Designing an antibody Fv against an L7ae-like protein

Our target is the 50S ribosomal protein L7ae-like protein from Bacillota, or possibly one domain of it: MLSKIDPNSRFVGFKQSKRAIENGDASCAYIAEDCEPQMRQYLETLCRNHNVKIEYLPTMKQLGTECGIEVDAAVAVIRQSH

Our starting Fv has these heavy (HC) and light (LC) variable domains: VH: EVQLQQSGPVLVKPGASVKISCKASGYTFTDEDIHWVRQSNGKSLEWIGRIYTGAGYTSYKHNFKDKASLTVDKSSSTAYMELHSLTSEDSAVYYCARSPGDYWGQGTTLTVSS VL: QAVVTQESALTTSPGETVTLTCRSSTGDADDGDLANWVQEKPDHLFTGLIAGAINRLPGVPARFSGSLIGDKAALTITGAQTEDEAIYFCALQDDAGSVFGGGTKLTVL

The predicted pose of the binder on its target:
Amino acid sequence: MLSKIDPNSRFVGFKQSKRAIENGDASCAYIAEDCEPQMRQYLETLCRNHNVKIEYLPTMKQLGTECGIEVDAAVAVIRQSH
Amino acid sequence: EVQLQQSGPVLVKPGASVKISCKASGYTFTDEDIHWVRQSNGKSLEWIGRIYTGAGYTSYKHNFKDKASLTVDKSSSTAYMELHSLTSEDSAVYYCARSPGDYWGQGTTLTVSS
Amino acid sequence: QAVVTQESALTTSPGETVTLTCRSSTGDADDGDLANWVQEKPDHLFTGLIAGAINRLPGVPARFSGSLIGDKAALTITGAQTEDEAIYFCALQDDAGSVFGGGTKLTVL
């Protein structure tokens, strides 16, 4: 569950999550089902190409709330342990 | 063929509200988001918000959260934008567009005049 | 908020290759990853060309292509035609929504 993860062990938002996935720093991605379809497809392809597991949440509002922020978010990723 | 047909031009006084319609045809309405954009005098475009036509979830640009309300009627394949508390600064041409922006409505001219 | 900058005007000739650019005021190279390109022809006729920075939309002529160049999104018209004279807008998007550039007026002489 995203809400159970240490805030210091995750990246929130499209740009931070994209960078983490590209750099091999993400173990799992959480994607909101109601985000813009082009953004969702981009993230899904990126995760597939980098072997990052995907979990879905219904809404950007719920994803933001589970990350403890006051704004909507399309995606969050969990930091890869090294 | 995909079409987005918007309601006709509107002239209203300051303080009024208006509801603009966008009727979709040629595709499955609930499969694609509808975006709303305005073009003000001087050619600039402003993104207002979008609605996920299947579930009705909305997202708004921050400065439009109190100005615009987006809804859909699935049975008529029609998206609506209601604009509130209009001022002369809201005079513009308003467009609906299907995600990712491939098809646009013809525009609805809104004039707010005292 | 971020400002999206495009060339105000460009002039080309039929058969020439022309590239339009789109840059975020933040200077972040990642801002262009979900760039959309839209063509406006006379009487407010808007047509989508490119989505996701590189993906040509169905029905769009093959001479239109999208790319990322440094910190910019780019629209290239390879072999411009007289009917390509139009205003071209880019929009950059993130979690908060979209921001449009000011548009580039392309003249084909």

Numbering runs sequentially along each chain, without an antibody scheme. Residues marked HC or LC are the binder's; all others are the target's.

The site includes helical residues Phe14, Lys15, Lys18, Arg19, Pro37 to Arg40, Tyr42 and Met60, and loop residues Gly13, Glu33 to Glu36, Asp72 and Ala74. Nothing here is measured: every structure and outcome is a computed prediction. The starting Fv, our first running best, cannot be placed reliably on the target.

Round 1. We begin in CDR-H3 with HC p.Pro100Trp, and predicted binding is weaker. A small, rigid ring becomes a large aromatic one, but neither version docks convincingly, so contacts cannot tell us why.

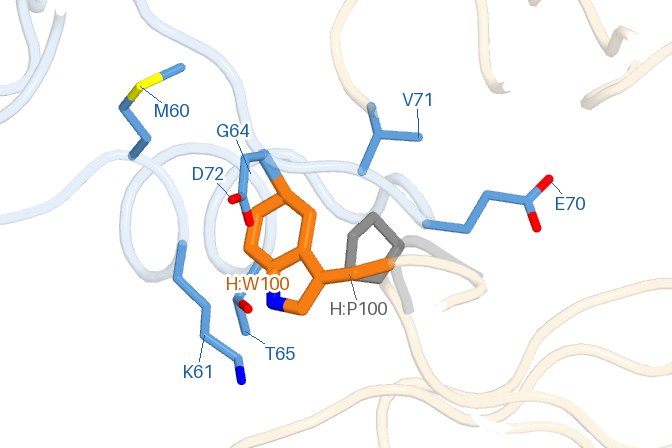
HC p.Pro100Trp near Met60, Lys61 and Asp72, with the old binder overlaid on the new pose (old side chain gray, new orange, target residues blue). These views use one predicted model apiece and draw its polar contacts as dashes; some don't hold up in repeat predictions, and the text doesn't count them.

Round 2. Next door, HC p.Ser99Tyr comes out behind in the prediction. Tyrosine keeps a hydroxyl while adding considerable bulk, and the binding position remains uncertain.

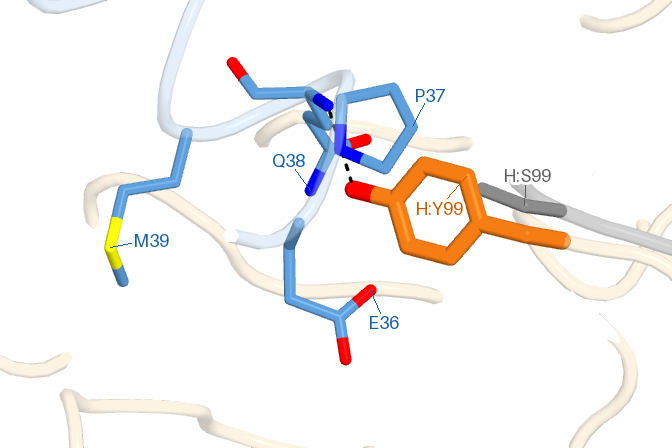
HC p.Ser99Tyr with Glu36, Pro37, Gln38 and Met39.

Round 3. In CDR-H2, HC p.Arg50Gln is expected to reduce affinity. It removes a positive charge, though without a trustworthy complex we cannot name a lost partner.

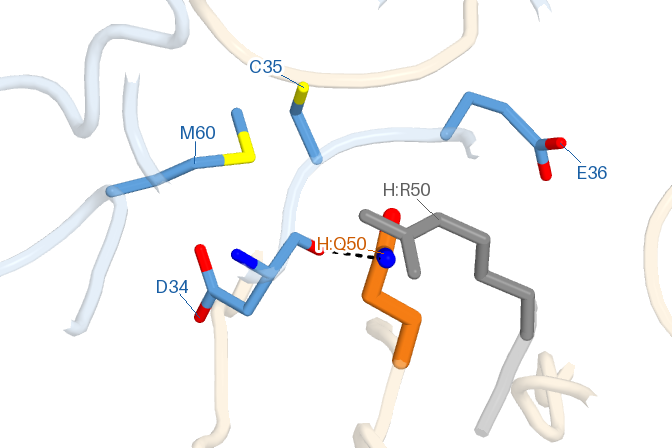
HC p.Arg50Gln with Asp34, Cys35, Glu36 and Met60.

Round 4. With LC p.Gly52Asn, the modelled interaction gets weaker. CDR-L2 trades a flexible glycine for a polar amide, and the Fv still finds no settled position.

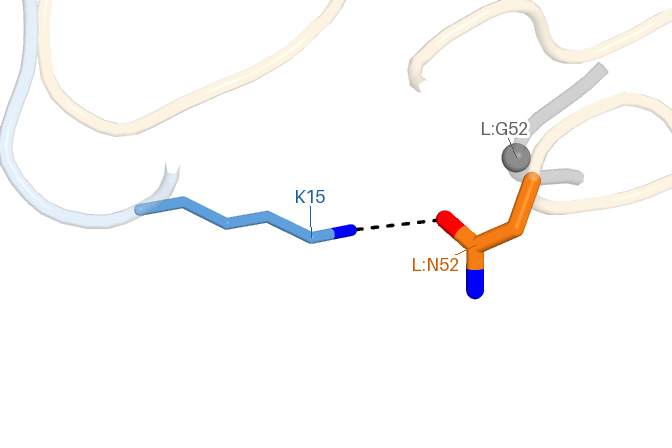
LC p.Gly52Asn near Lys15, with the old binder overlaid on the new pose.

Round 5. LC p.Asp95Ile, in CDR-L3, is predicted to be damaging. A carboxylate gives way to a branched hydrocarbon, again with no dependable contacts to compare.

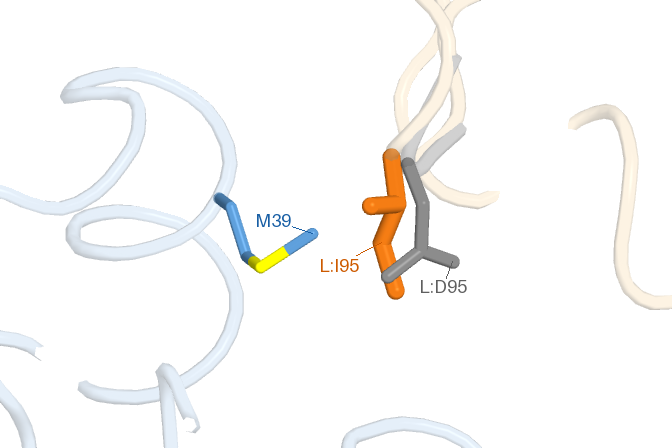
LC p.Asp95Ile near Met39, with the old binder overlaid on the new pose.

Round 6. We return to CDR-H3 for HC p.Ser99Asp, and predicted binding is weaker. An acid, like the earlier aromatic, leaves the docking unresolved.

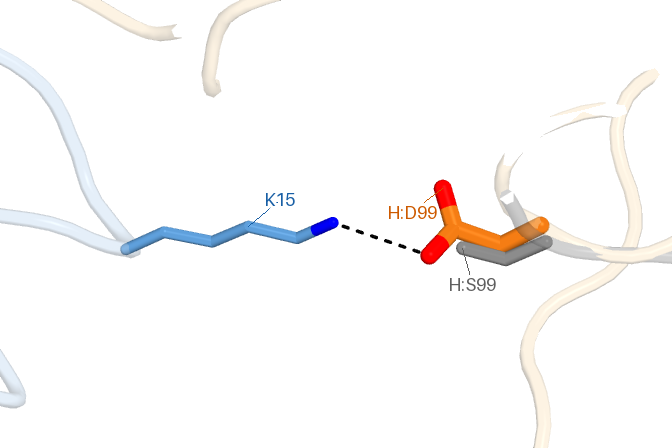
HC p.Ser99Asp near Lys15, with the old binder overlaid on the new pose.

Round 7. LC p.Asp95Arg reverses a charge and comes out behind in the prediction. With placement still doubtful, the reason is unclear, and the starting Fv remains the running best.

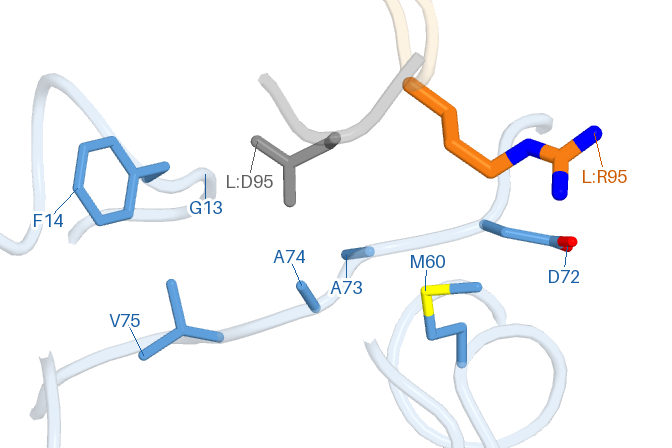
LC p.Asp95Arg with Gly13, Phe14, Met60 and Asp72 to Val75.

Round 8. One position along, LC p.Ala96Asn is expected to enhance affinity. We now have a credible complex, in which the asparagine hydrogen-bonds to the backbone of Asp72. Alanine's methyl group cannot make such a bond, so the amide plausibly helps settle CDR-L3 against this target loop. We carry the mutation forward.

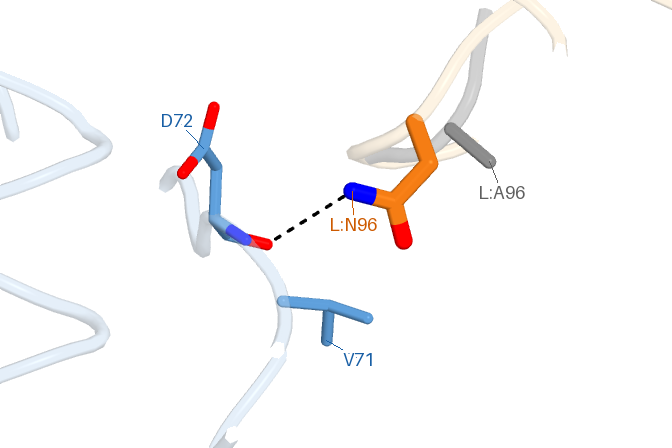
LC p.Ala96Asn with Val71 and Asp72.

Round 9. We try HC p.Pro100Trp on this new background, and the modelled interaction gets much weaker. The proline rests against Gln38; with tryptophan, the Fv loses its defined placement. The indole may be too large, or CDR-H3 may need proline's stiffness.

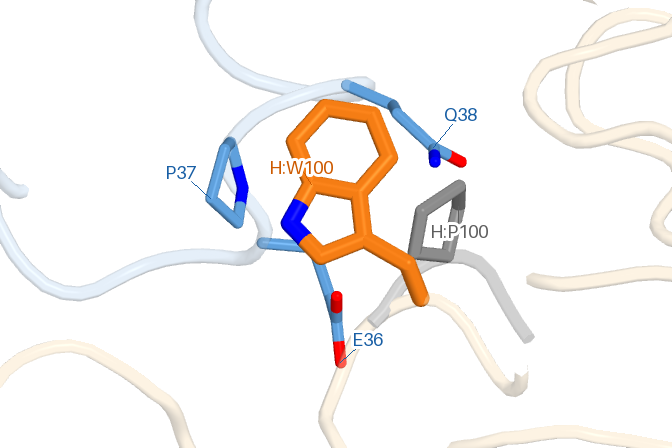
HC p.Pro100Trp with Glu36, Pro37 and Gln38.

Round 10. Together in CDR-L1, LC p.Asp30Gly and LC p.Leu34Tyr are predicted to be severely damaging. In the running best, LC Asp30 forms salt bridges with Lys18 and Arg19, while LC Leu34 nestles against Phe14, Met39 and Tyr42. The variant no longer docks reliably. Glycine removes the complementary charge and tyrosine may crowd the hydrophobic patch, but we cannot separate their effects.

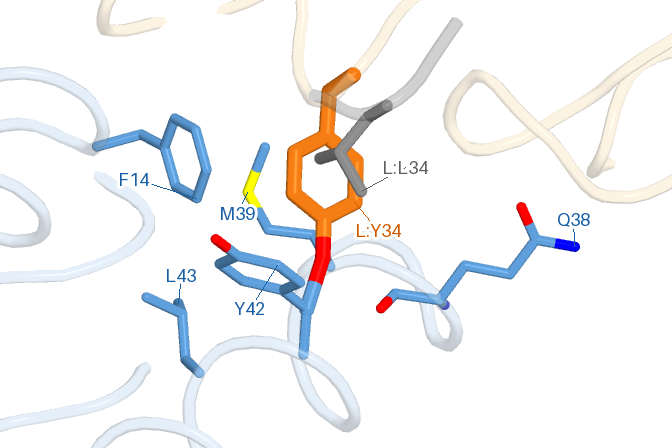
LC p.Leu34Tyr with Phe14, Gln38, Met39, Tyr42 and Leu43.

Round 11. For LC p.Asp95Gly, predicted binding is far weaker. The aspartate lies against Gly13, Phe14 and Ala73 and hydrogen-bonds to the backbone of Phe14 and Ala74. With glycine, no convincing complex remains. A short carboxylate suits exposed backbone NH groups, which may explain why glycine, isoleucine and arginine all fall short, although the latter two are compared without a reliable pose.

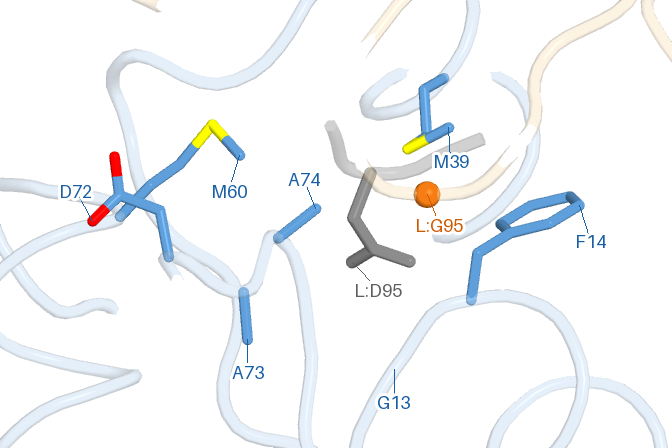
LC p.Asp95Gly near Gly13, Phe14, Ala73 and Ala74, with the variant overlaid on the earlier design's pose.

Round 12. We pair LC p.Gln93Leu with LC p.Asp94His, and the modelled interaction gets stronger. The glutamine only grazes Glu36 and Gln38, whereas leucine sits against Glu36 and Met39, whose nonpolar side chain suits it. The histidine, like the aspartate before it, merely brushes Met39. Elsewhere, HC His35 gains a hydrogen bond to Glu36, LC Asp33 gains one to Tyr42, and LC Asp30 closes in on Lys18. Tighter packing is a reasonable explanation, but neither mutation is tested alone. Both join the running best.

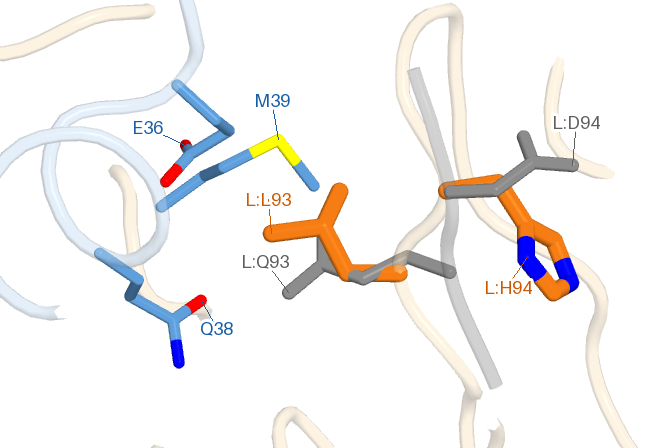
LC p.Gln93Leu and LC p.Asp94His with Glu36, Gln38 and Met39.

Round 13. Back in CDR-H2, HC p.Tyr52His comes out far ahead in the prediction. Tyrosine has only glancing contact with Asp34; histidine lies against it and hydrogen-bonds to the backbone of Glu33. The smaller, polar ring seems to fit this acidic loop better. Nearby, HC Tyr57 moves from Thr59 to Met60 and Asp72, hydrogen-bonding to the latter, while LC Asp95 lets go of Ala74. We keep the histidine.

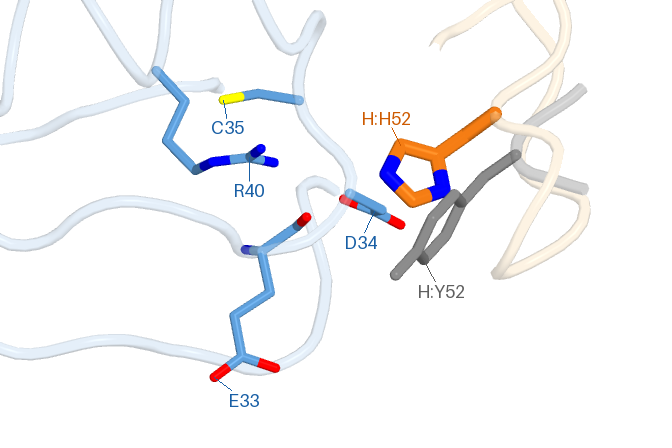
HC p.Tyr52His with Glu33, Asp34, Cys35 and Arg40.

Round 14. In the same loop, HC p.Thr53Ser with HC p.Gly56Ala is expected to reduce affinity. Neither position consistently touches the target, before or after. Yet HC His52 loses its packing against Asp34, and HC Tyr57 loses its Met60 contact and Asp72 hydrogen bond. LC Asp28 gains packing against Lys15 and LC Asp95 regains Ala74, apparently without compensating. Either mutation might reshape CDR-H2, so we keep neither.

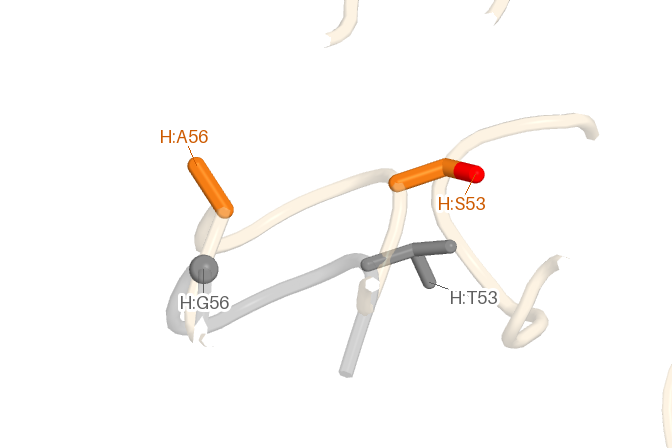
HC p.Thr53Ser and HC p.Gly56Ala, with no target residue near enough to draw.

Round 15. With LC p.Leu34Lys and LC p.Asn36Ser, predicted binding is much weaker. The leucine contacts Phe14, Gln38, Met39 and Tyr42, and the asparagine hydrogen-bonds to Gln38; the variant cannot be placed with confidence. Lysine brings charge to a largely nonpolar patch, and serine may be too short to reach Gln38. Either or both could be responsible.

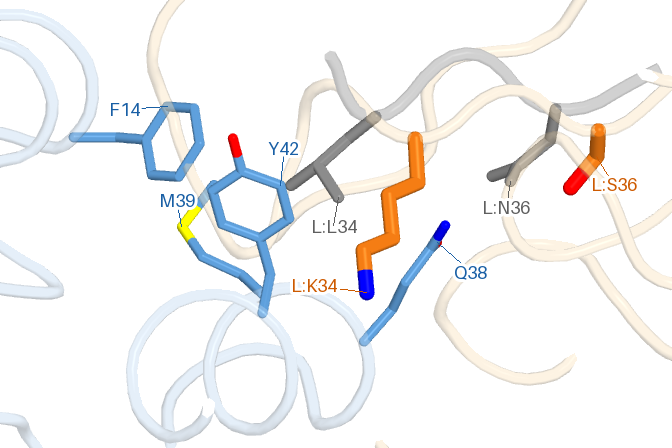
LC p.Leu34Lys and LC p.Asn36Ser near Phe14, Gln38, Met39 and Tyr42, with the variant overlaid on the earlier design's pose.

Round 16. We revisit HC p.Pro100Trp, and it is predicted to be highly damaging. This time the complex holds: tryptophan touches Gln38, as proline does, and also reaches Gln41. HC Arg50 gains a salt bridge with Glu36, and the light chain adds contacts with Lys15 and Ala74. But HC His35 loses its packing against Glu36, and HC Tyr57 loses its Met60 contact and Asp72 hydrogen bond. The bulky ring probably shifts the heavy chain, so extra local contact need not mean a better fit.

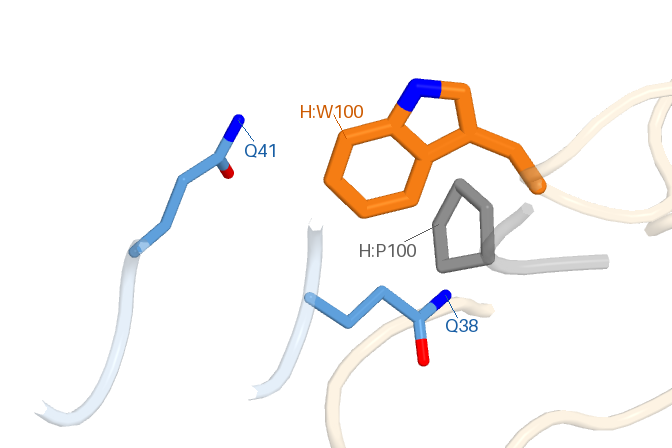
HC p.Pro100Trp with Gln38 and Gln41.

The best design overall comes from round 13 and carries HC p.Tyr52His, LC p.Gln93Leu, LC p.Asp94His and LC p.Ala96Asn: VH: EVQLQQSGPVLVKPGASVKISCKASGYTFTDEDIHWVRQSNGKSLEWIGRIHTGAGYTSYKHNFKDKASLTVDKSSSTAYMELHSLTSEDSAVYYCARSPGDYWGQGTTLTVSS VL: QAVVTQESALTTSPGETVTLTCRSSTGDADDGDLANWVQEKPDHLFTGLIAGAINRLPGVPARFSGSLIGDKAALTITGAQTEDEAIYFCALLHDNGSVFGGGTKLTVL

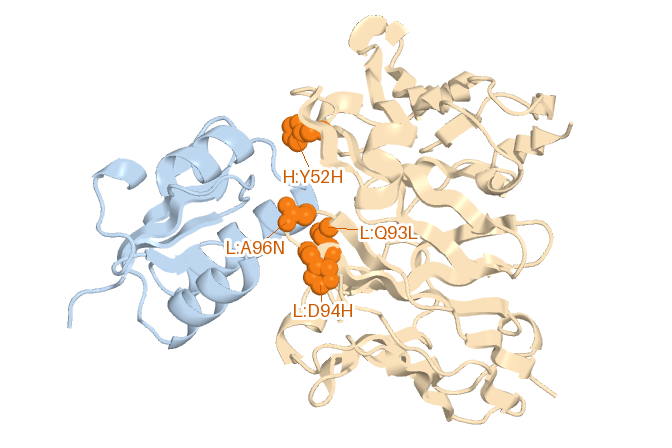
The whole final complex, with the target pale blue, the binder pale orange and side chains differing from the start as orange spheres.

Its predicted binding is far stronger than the start's, though confidence in the interface is only moderate. The Asp72 bond from LC Asn96 does not appear among its final contacts, so that residue's lasting role is uncertain.

So what does this target want? At the basic helix, the predictions favor acids: LC Asp28, Asp30, Asp31 and Asp33 collectively pair with Lys15, Lys18 and Arg19. Around Met39 they favor medium-sized aliphatic side chains, LC Leu34 and LC Leu93, with the amide of LC Asn36 for Gln38. The Phe14 backbone suits the short carboxylate of LC Asp95.

Along the acidic loop, they favor hydrogen-bonding partners: HC His52 and HC Arg50 for the backbone of Glu33 and Asp34, and HC His35 and HC Ser99 for Glu36. HC Tyr57 supplies a ring for Met60 and a hydrogen bond for Asp72, while compact HC Pro100 meets Gln38. Many of these roles rest on modelled contacts or paired mutations alone.

The predictions argue against bulk at HC positions 99 and 100, an acid at HC position 99 beside Glu36, and replacing HC Arg50 or LC Asp95. They also counsel against disturbing CDR-L1's charge and packing, or the CDR-H2 residues lying between HC His52 and HC Tyr57.